# Fitting a nanobody to a bacterial DUF427 protein

The surface covered by the binder, a nanobody, lies across several loops and strands of a bacterial DUF427 domain-containing protein. It mixes nonpolar side chains with charged groups and exposed backbone. All structures and binding outcomes described here come from computation, with no laboratory measurement behind them.

Target sequence: MWKYTGRERPSFAEEPGPGQESVWDYPRPPEVVACDSLVEVQLGAAMLVSTRQSQRVLETASPPTYYLPPDAVDWSLLVKTADRSFCEWKGAATYWALAYDSKKVPVAWSYEGPSERFASIDGFLSCYPGRIACFVDGERVQPQPGEFYGGWVTSTIAGPVKGGPGTGHW

Starting nanobody: QVQLVETGGGLVQPGGSLRLSCTASGFTFEILIMTWYRQAPGKQRELVAVIISGSGSTNYTDSVRGRFTISRDNTKNMVYLQMNSLKPEDTAVYYCNVDGVKSWGQGTQVTVSS

Backbone model:
């Protein structure tokens, strides 16, 4: 049972300014929402992804996670890693590293065969903004706090966001 | 705005060495990936070398592998390209880039003349 579900902002939530959305208004269980912002993911001057057809996964307390269509991805820049995980809702995760990274540190992941709620992200790529440069409408994305979180922090969201010390129960 | 300043180019005989430097400034984010590119007259700018900040991994285009070494000074936001065993084919303007920023520096000319 979740304490926060997006139906009412907690008292510590920041008030969203003009053009902002509050992460505390996002629902639980999570929803997938299509997004037409320009999303770019870059590797030096090379473009790994450029698209206006992303999907955002929205969940209470978390910044959005952006999922990018596979037909917009330059897969020649990526290799699969040995890392694997399983989400009951999103399915099996495949992890991707930069092709030239001999240490194969994951910079991105994708889910195959997700449940109906997440069917629109089947095979879509999401990136860790703390490991590869991600942009939304030209704004450099900041990583969500916490080593393993993949949320995308931009100026258009109001927090506080989950991932820092003392936020594990959010 | 990010500013990129390349230095260290010059005229050198085949088989010689040069060390290029790039200073990056004017950014509000942690730099994750630094790269060197080069552009010969009449050709497109091509990737030469890359260094990944987190893993420390480096990689090179095939024509320079074993001759060029990319390195980074984490304390000064500087990246270097040590260029050994230079060939006339290495003649180009060399540019650095950080995290895919769309602005470019003036570059530094490397000329290898027989």
């Amino acid at each position: 049972m979740w304490k926060y579900t997006g139906r009412e902002r907690p008292s510590f939530a920041e008030e969203p300014g003009p053009g902002q959305e509050s992460v505390w208004d996002y629902p639980r269980p999570p929803e997938v929402v299509a997004c037409d912002s320009l999303v770019e993911v870059q590797l030096g001057a090379a473009m790994l992804v450029s698209t206006r057809q992303s999907q955002r996964v929205l969940e209470t307390a978390s910044p959005p996670t952006y999922y990018l269509p596979p037909d917009a991805v330059d897969w020649s820049l990526l290799v699969k890693t040995a890392d694997r995980s399983f989400c009951e809702w999103k399915g099996a995760a495949t992890y991707w590293a930069l092709a030239y990274d001999s240490k194969k540190v994951p910079v991105a992941w994708s889910y195959e065969g997700p449940s109906e709620r997440f069917a629109s992200i089947d095979g879509f790529l999401s990136c860790y903004p703390g490991r590869i440069a991600c942009f939304v409408d030209g704004e450099r994305v900041q990583p969500q706090p916490g080593e393993f979180y993949g949320g995308w922090v931009t100026s258009t969201i109001a927090g506080p966001v989950k991932g820092g010390p003392g936020t594990g129960h959010w | 705005q990010v500013q990129l300043v390349e230095t260290g180019g010059g005229l050198v005989q085949p088989g010689g060495s040069l060390r290029l430097s790039c200073t990056a400034s004017g950014f509000t984010f942690e730099i994750l990936i630094m790269t060197w590119y080069r552009q010969a007259p009449g050709k497109q700018r091509e990737l030469v070398a890359v260094i990944i900040s987190g893993s420390g991994s480096t990689n090179y285009t095939d024509s320079v592998r074993g001759r060029f070494t990319i390195s980074r000074d984490n304390t000064k936001n500087m990246v270097y390209l040590q260029m050994n065993s230079l060939k006339p084919e290495d003649t180009a303007v060399y540019y650095c880039n950080v995290d895919g920023v769309k602005s470019w520096g003036q570059g530094t000319q490397v000329t290898v003349s027989s």

Numbering runs sequentially along each chain, without an antibody scheme. Each candidate is made from, and compared with, the best design so far, called the baseline. Edits always refer to the nanobody.

## Candidate 1: I52F

Ile52, in CDR2, rests against the target's Tyr100 and Asp101. Replacing it with phenylalanine gives a predicted loss. The ring keeps those neighbors and reaches target Leu98, so the contacts do not explain the decline. The baseline stays.

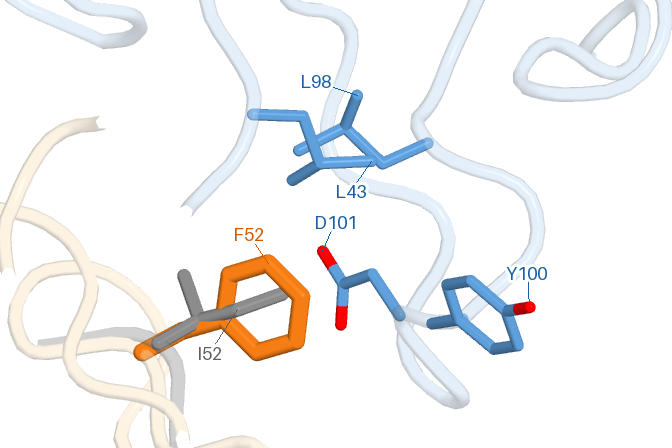
The I52F edit near target Leu98, Tyr100 and Asp101, with the old side chain gray, the new one orange and target residues blue. Each close-up shows one of several predicted models, with close polar atoms joined by dashes; the text goes by what most predictions agree on, which may be fewer bonds.

## Candidate 2: L32H and S55Y

Leu32, in CDR1, lies against target Gly130, Arg131 and Ile132. Ser55, in CDR2, hydrogen-bonds to target Asp101, bonds through its backbone to Lys103, and touches Val105. Together the edits are computed to be strongly unfavorable. No reliable binding arrangement emerges. Either ring might crowd its site, but their effects cannot be separated, and both are dropped.

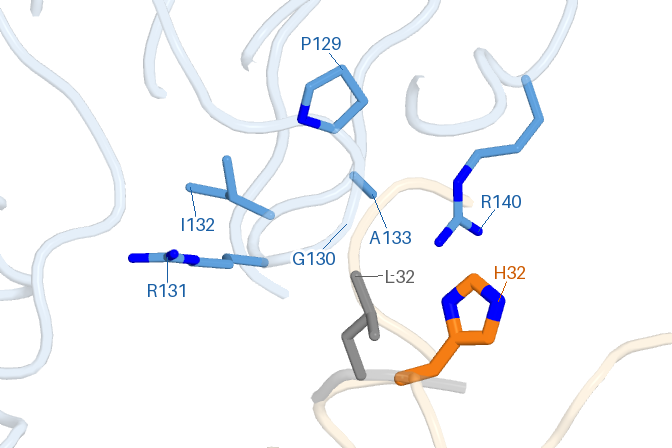
L32H laid onto the earlier design's pose, beside target Gly130, Arg131 and Ile132.

## Candidate 3: G54I

Gly54, in CDR2, has no consistent contact with the target. Isoleucine here brings a predicted gain. The new side chain meets target Val105 and Arg131, probably covering nonpolar surface that glycine leaves open; arginine, though charged at its tip, has a hydrocarbon stem. G54I joins the baseline.

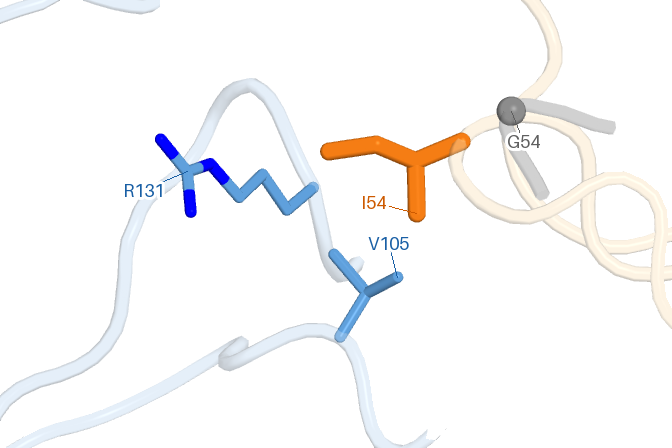
G54I with target Val105 and Arg131.

## Candidate 4: S57Y

Ser57 sits against target Asp101 and hydrogen-bonds to it. With tyrosine, the predicted loss is large, and the nanobody cannot be placed with confidence. Tyrosine also has a hydroxyl, but probably holds it too far out to replace serine's. Ser57 is retained.

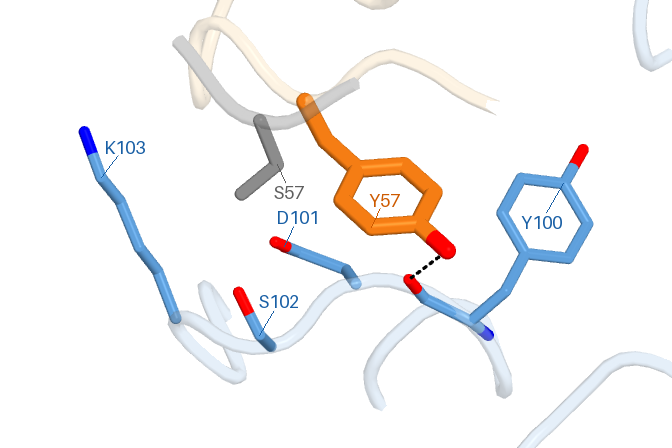
S57Y beside the target stretch from Tyr100 to Lys103.

## Candidate 5: K102Y

Lys102, in CDR3, forms a salt bridge with target Glu40. The change to tyrosine is computed to be unfavorable. Tyr102 finds no steady partner, and although binder Asn97 now touches target Ala45, the backbone bond from binder Gly100 to target Gly44 disappears. Losing the charge pair is a plausible cause, and lysine stays.

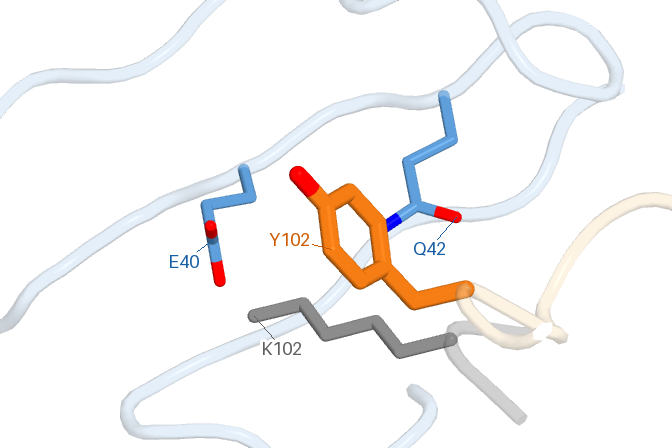
K102Y with target Glu40 and Gln42.

## Candidate 6: S55K

This edit puts lysine in place of Ser55, the neighbor of target Asp101, Lys103 and Val105. A large predicted loss follows, leaving the complex without a dependable geometry. Lysine could in principle pair with Asp101, but it is probably too long for a bond made at serine's range. The baseline is unchanged.

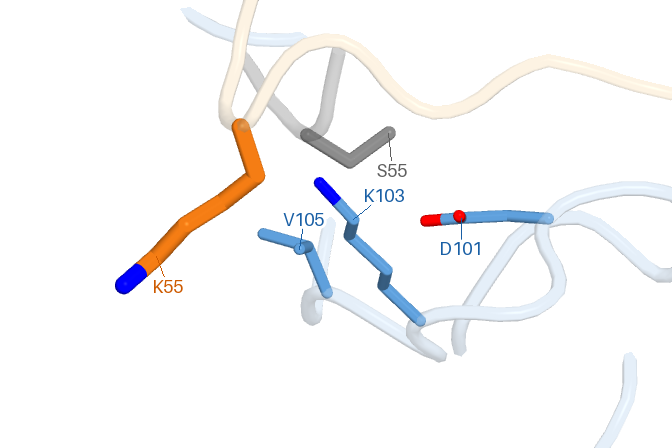
S55K with target Asp101, Lys103 and Val105.

## Candidate 7: D99Y

Asp99, in CDR3, touches target Ala133 and forms a salt bridge with Arg140. Tyrosine is computed to be highly unfavorable. The binding mode becomes uncertain, perhaps because the edit both removes a charge and adds bulk. It is discarded.

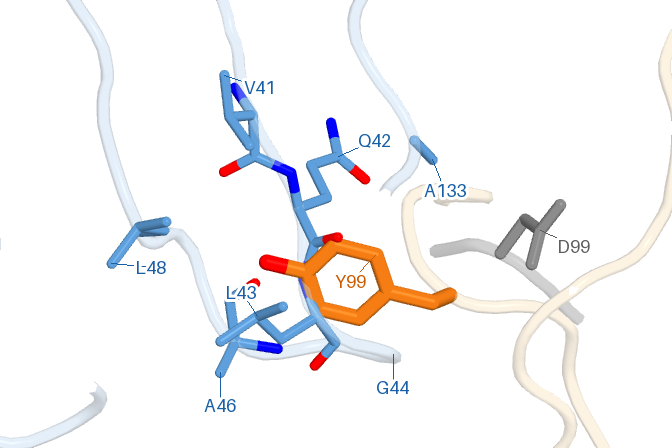
D99Y laid onto the earlier design's pose, near target Gln42, Leu43, Gly44 and Ala133.

## Candidate 8: I33T

Ile33, in CDR1, makes a nonpolar contact with target Leu43. Threonine produces a predicted loss. It no longer reaches Leu43 and only grazes target Gly44, suggesting that a small polar side chain is a poor partner for the leucine. Ile33 remains.

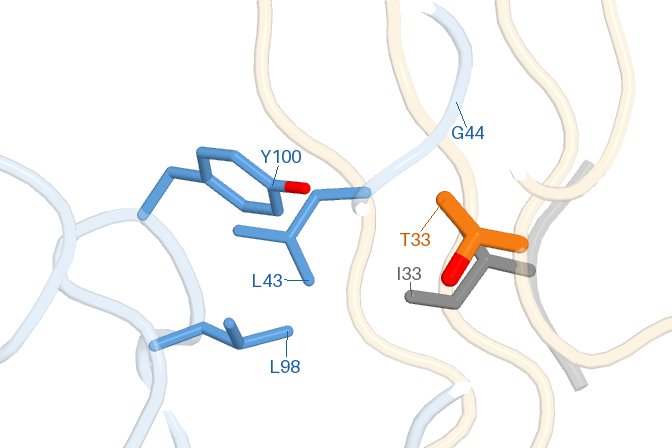
I33T with target Leu43 and Gly44.

## Candidate 9: L32F

Leu32, which lines target Gly130 through Ile132, now becomes phenylalanine with no accompanying edit. The result is a large predicted loss, with no trustworthy placement of the nanobody. Since phenylalanine is also hydrophobic, shape is the likely problem, and a rigid ring could explain the histidine result too. Leucine is kept.

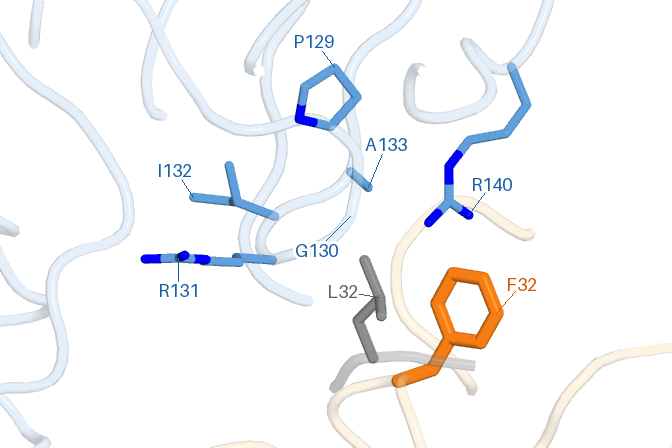
L32F beside target Gly130, Arg131 and Ile132.

## Candidate 10: S55R

Arginine replaces Ser55 and its short hydrogen bond to target Asp101. This is computed to be very unfavorable, and the model settles on no clear complex. Tyrosine, lysine and arginine all far exceed serine in size, which suggests that this site needs a compact residue. Serine stays.

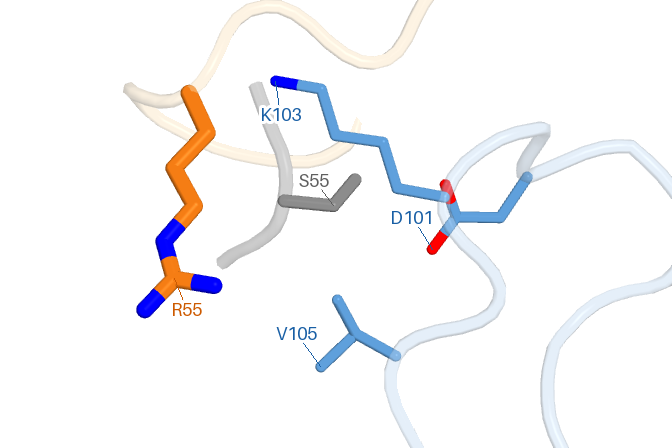
S55R laid onto the earlier design's pose, with target Asp101, Lys103 and Val105.

## Candidate 11: V50I

Val50, in CDR2, leans on target Tyr100. Lengthening it to isoleucine is computed to be favorable. Ile50 touches both Tyr100 and target Leu43, and the nanobody's framework Leu47 also meets Tyr100. Fuller nonpolar packing seems to outweigh losing the backbone bond between binder Gly100 and target Gly44. V50I is carried forward.

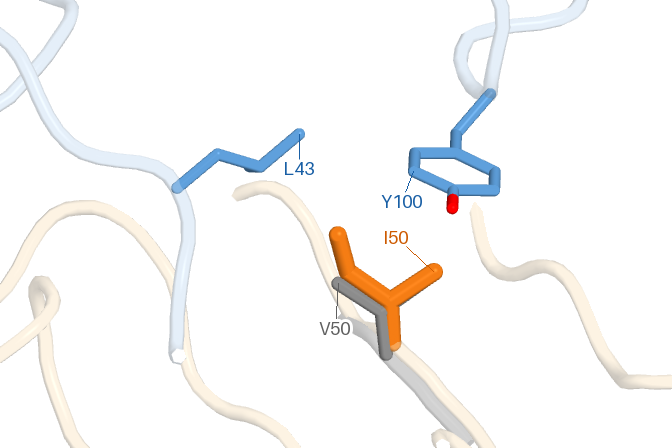
V50I with target Leu43 and Tyr100.

## Candidate 12: I33V and N97V

Ile33 contacts target Leu43, while Asn97, in CDR3, only brushes target Gly44. Changing both to valine yields a predicted gain. Val33 keeps the Leu43 contact that the similarly sized but polar threonine lost, and Val97 settles against target Gly44 and Ala45. A better nonpolar fit along this loop is plausible, though neither edit can be credited alone. Both enter the baseline.

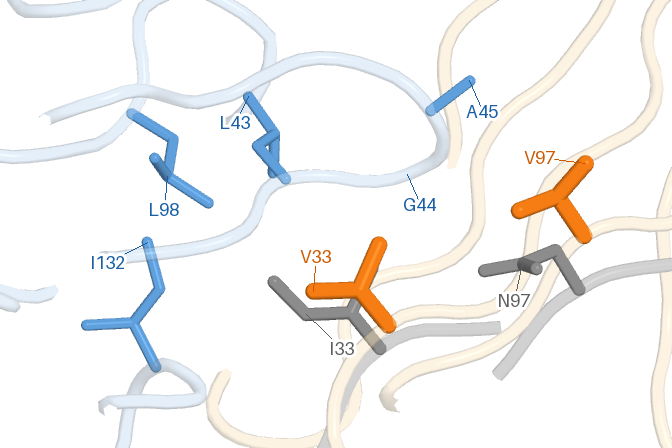
I33V and N97V with target Leu43, Gly44 and Ala45.

## Candidate 13: N59V

Asn59, in CDR2, touches target Tyr100 and hydrogen-bonds to its backbone. Valine here causes a large predicted loss. It still touches Tyr100, but its side chain cannot hydrogen-bond. Binder Tyr37 also loses its bond to the target's Ala45 backbone, and binder Leu47 and Ser57 lose packing contacts, while binder Asp99 gains a bond to target Gly44. Asparagine may help hold the whole interface in register, and it is retained.

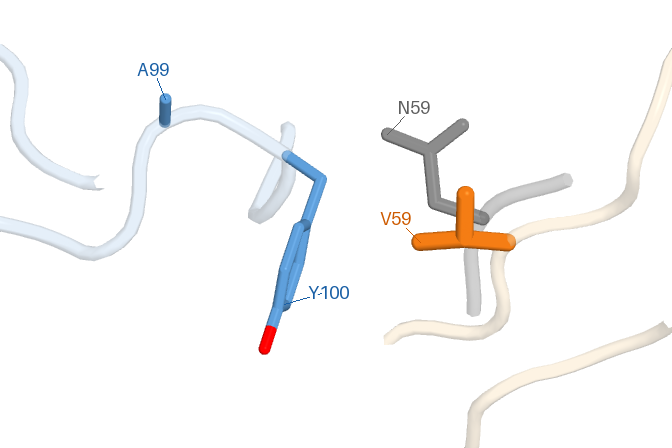
N59V with target Ala99 and Tyr100.

## Candidate 14: V97P

Val97 covers target Gly44 and Ala45. Proline is computed to be unfavorable. It keeps only Ala45, and the bond from binder Tyr37 to that residue's backbone is lost as binder Asp99 gains one to Gly44. Proline's constrained backbone may shift the local fit. Valine remains.

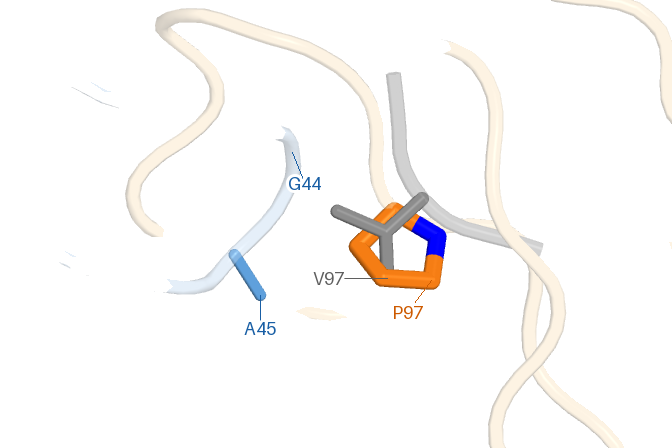
V97P with target Gly44 and Ala45.

## Candidate 15: F29Y and I52A

Phe29, in CDR1, rests on target Arg140, and Ile52 in the current baseline spans target Leu98, Tyr100 and Asp101. The paired edits lead to a large predicted loss. Tyr29 keeps Arg140, which binder Leu32 now also touches, but Ala52 retains only Tyr100. Binder Tyr37 loses its hydrogen bond, and binder Leu47 and Ser55 lose packing. A gap at position 52 is a plausible cause, though neither edit is tested alone. Both are dropped.

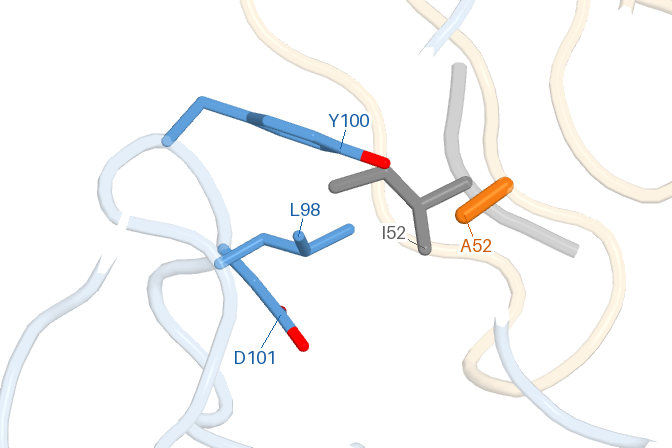
I52A with target Leu98, Tyr100 and Asp101.

## Candidate 16: D99Y

This edit returns in a baseline where Asp99 touches target Ala133 but no longer pairs with Arg140. The predicted loss is again large, and the nanobody's position is unresolved. With no salt bridge to lose, tyrosine's bulk becomes the likelier explanation for both results. Aspartate stays.

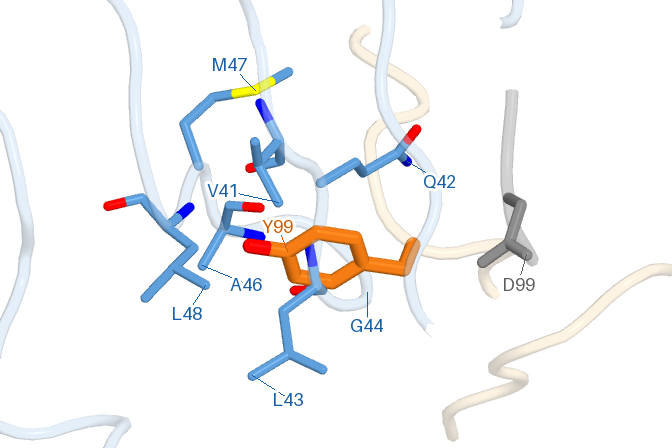
D99Y laid onto the earlier design's pose, near target Gln42, Leu43 and Gly44.

## Candidate 17: F29S

Serine replaces the Phe29 ring that lies against target Arg140. Predicted binding is essentially unchanged. Ser29 still touches Arg140 and adds a hydrogen bond to target Gln142, which may offset the smaller contact surface. The baseline keeps phenylalanine.

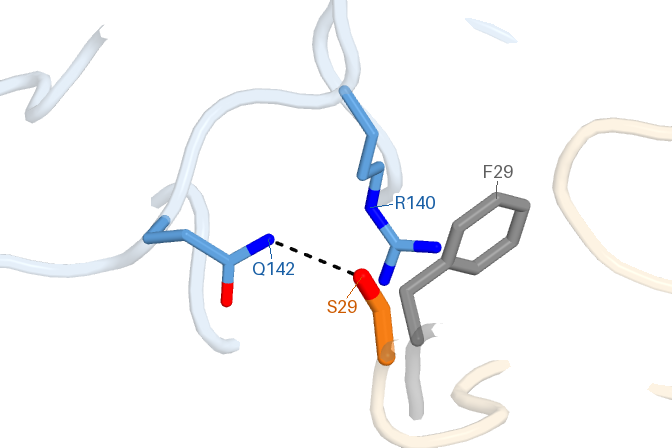
F29S with target Arg140 and Gln142.

## Candidate 18: I50D

Ile50, now in contact with target Tyr100, becomes aspartate. The edit is computed to be strongly unfavorable. Asp50 hydrogen-bonds to Tyr100, and binder Ser57 and Asp99 gain bonds to target Ser102 and Gly44. However, binder Tyr37 loses its bond to target Ala45, and binder Leu47 and Ser55 lose packing. The new bonds probably cannot repay the cost of placing a charge among nonpolar groups. Isoleucine is kept.

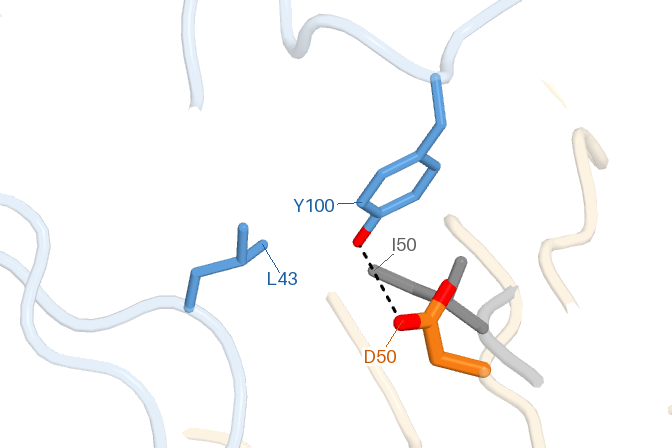
I50D with target Leu43 and Tyr100.

## The resulting design

The best design is candidate 12, which combines I33V, V50I, G54I and N97V. It shows a large predicted gain over the starting nanobody, and its interface is modelled with confidence.

Final nanobody: QVQLVETGGGLVQPGGSLRLSCTASGFTFEILVMTWYRQAPGKQRELVAIIISISGSTNYTDSVRGRFTISRDNTKNMVYLQMNSLKPEDTAVYYCVVDGVKSWGQGTQVTVSS

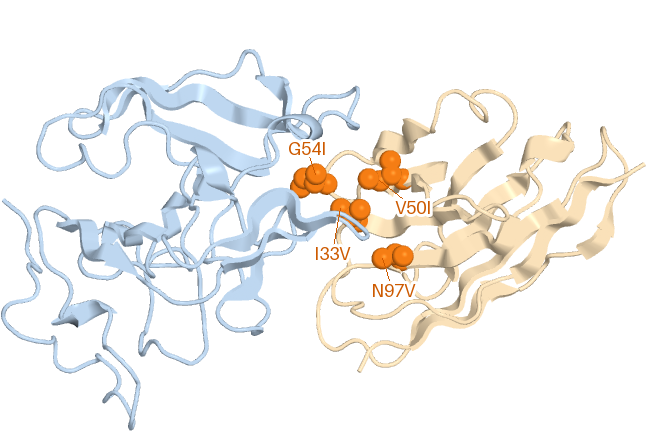
The final complex, with the target pale blue, the binder pale orange and the side chains that differ from the start shown as orange spheres.

## What this target wants from a binder

The predictions favor branched, nonpolar side chains over the target's hydrophobic patches. Binder Ile50 and Ile52, supported by Leu47, cover target Tyr100, and Ile54 reaches target Val105 and Arg131. Binder Leu32 fits against target Gly130 through Ile132, while Val33 and Val97, favored as a pair, line target Leu43 through Ala45.

They also favor keeping short polar residues where hydrogen bonds form: binder Ser55 and Ser57 at target Asp101, and Asn59 at the backbone of target Tyr100. Binder Tyr37 bonds to the backbone of target Ala45, an interaction lost in several lower-ranked candidates. Binder position 99 does better with aspartate than tyrosine, and lysine is preferred to tyrosine at 102, although neither salt bridge appears in the final model. Position 29 is more tolerant, accepting phenylalanine or serine.

The edits to avoid, by these predictions, are aromatic rings at binder positions 32, 52, 57 and 99, long side chains at 55, threonine at 33, aspartate at 50, valine at 59 and proline at 97.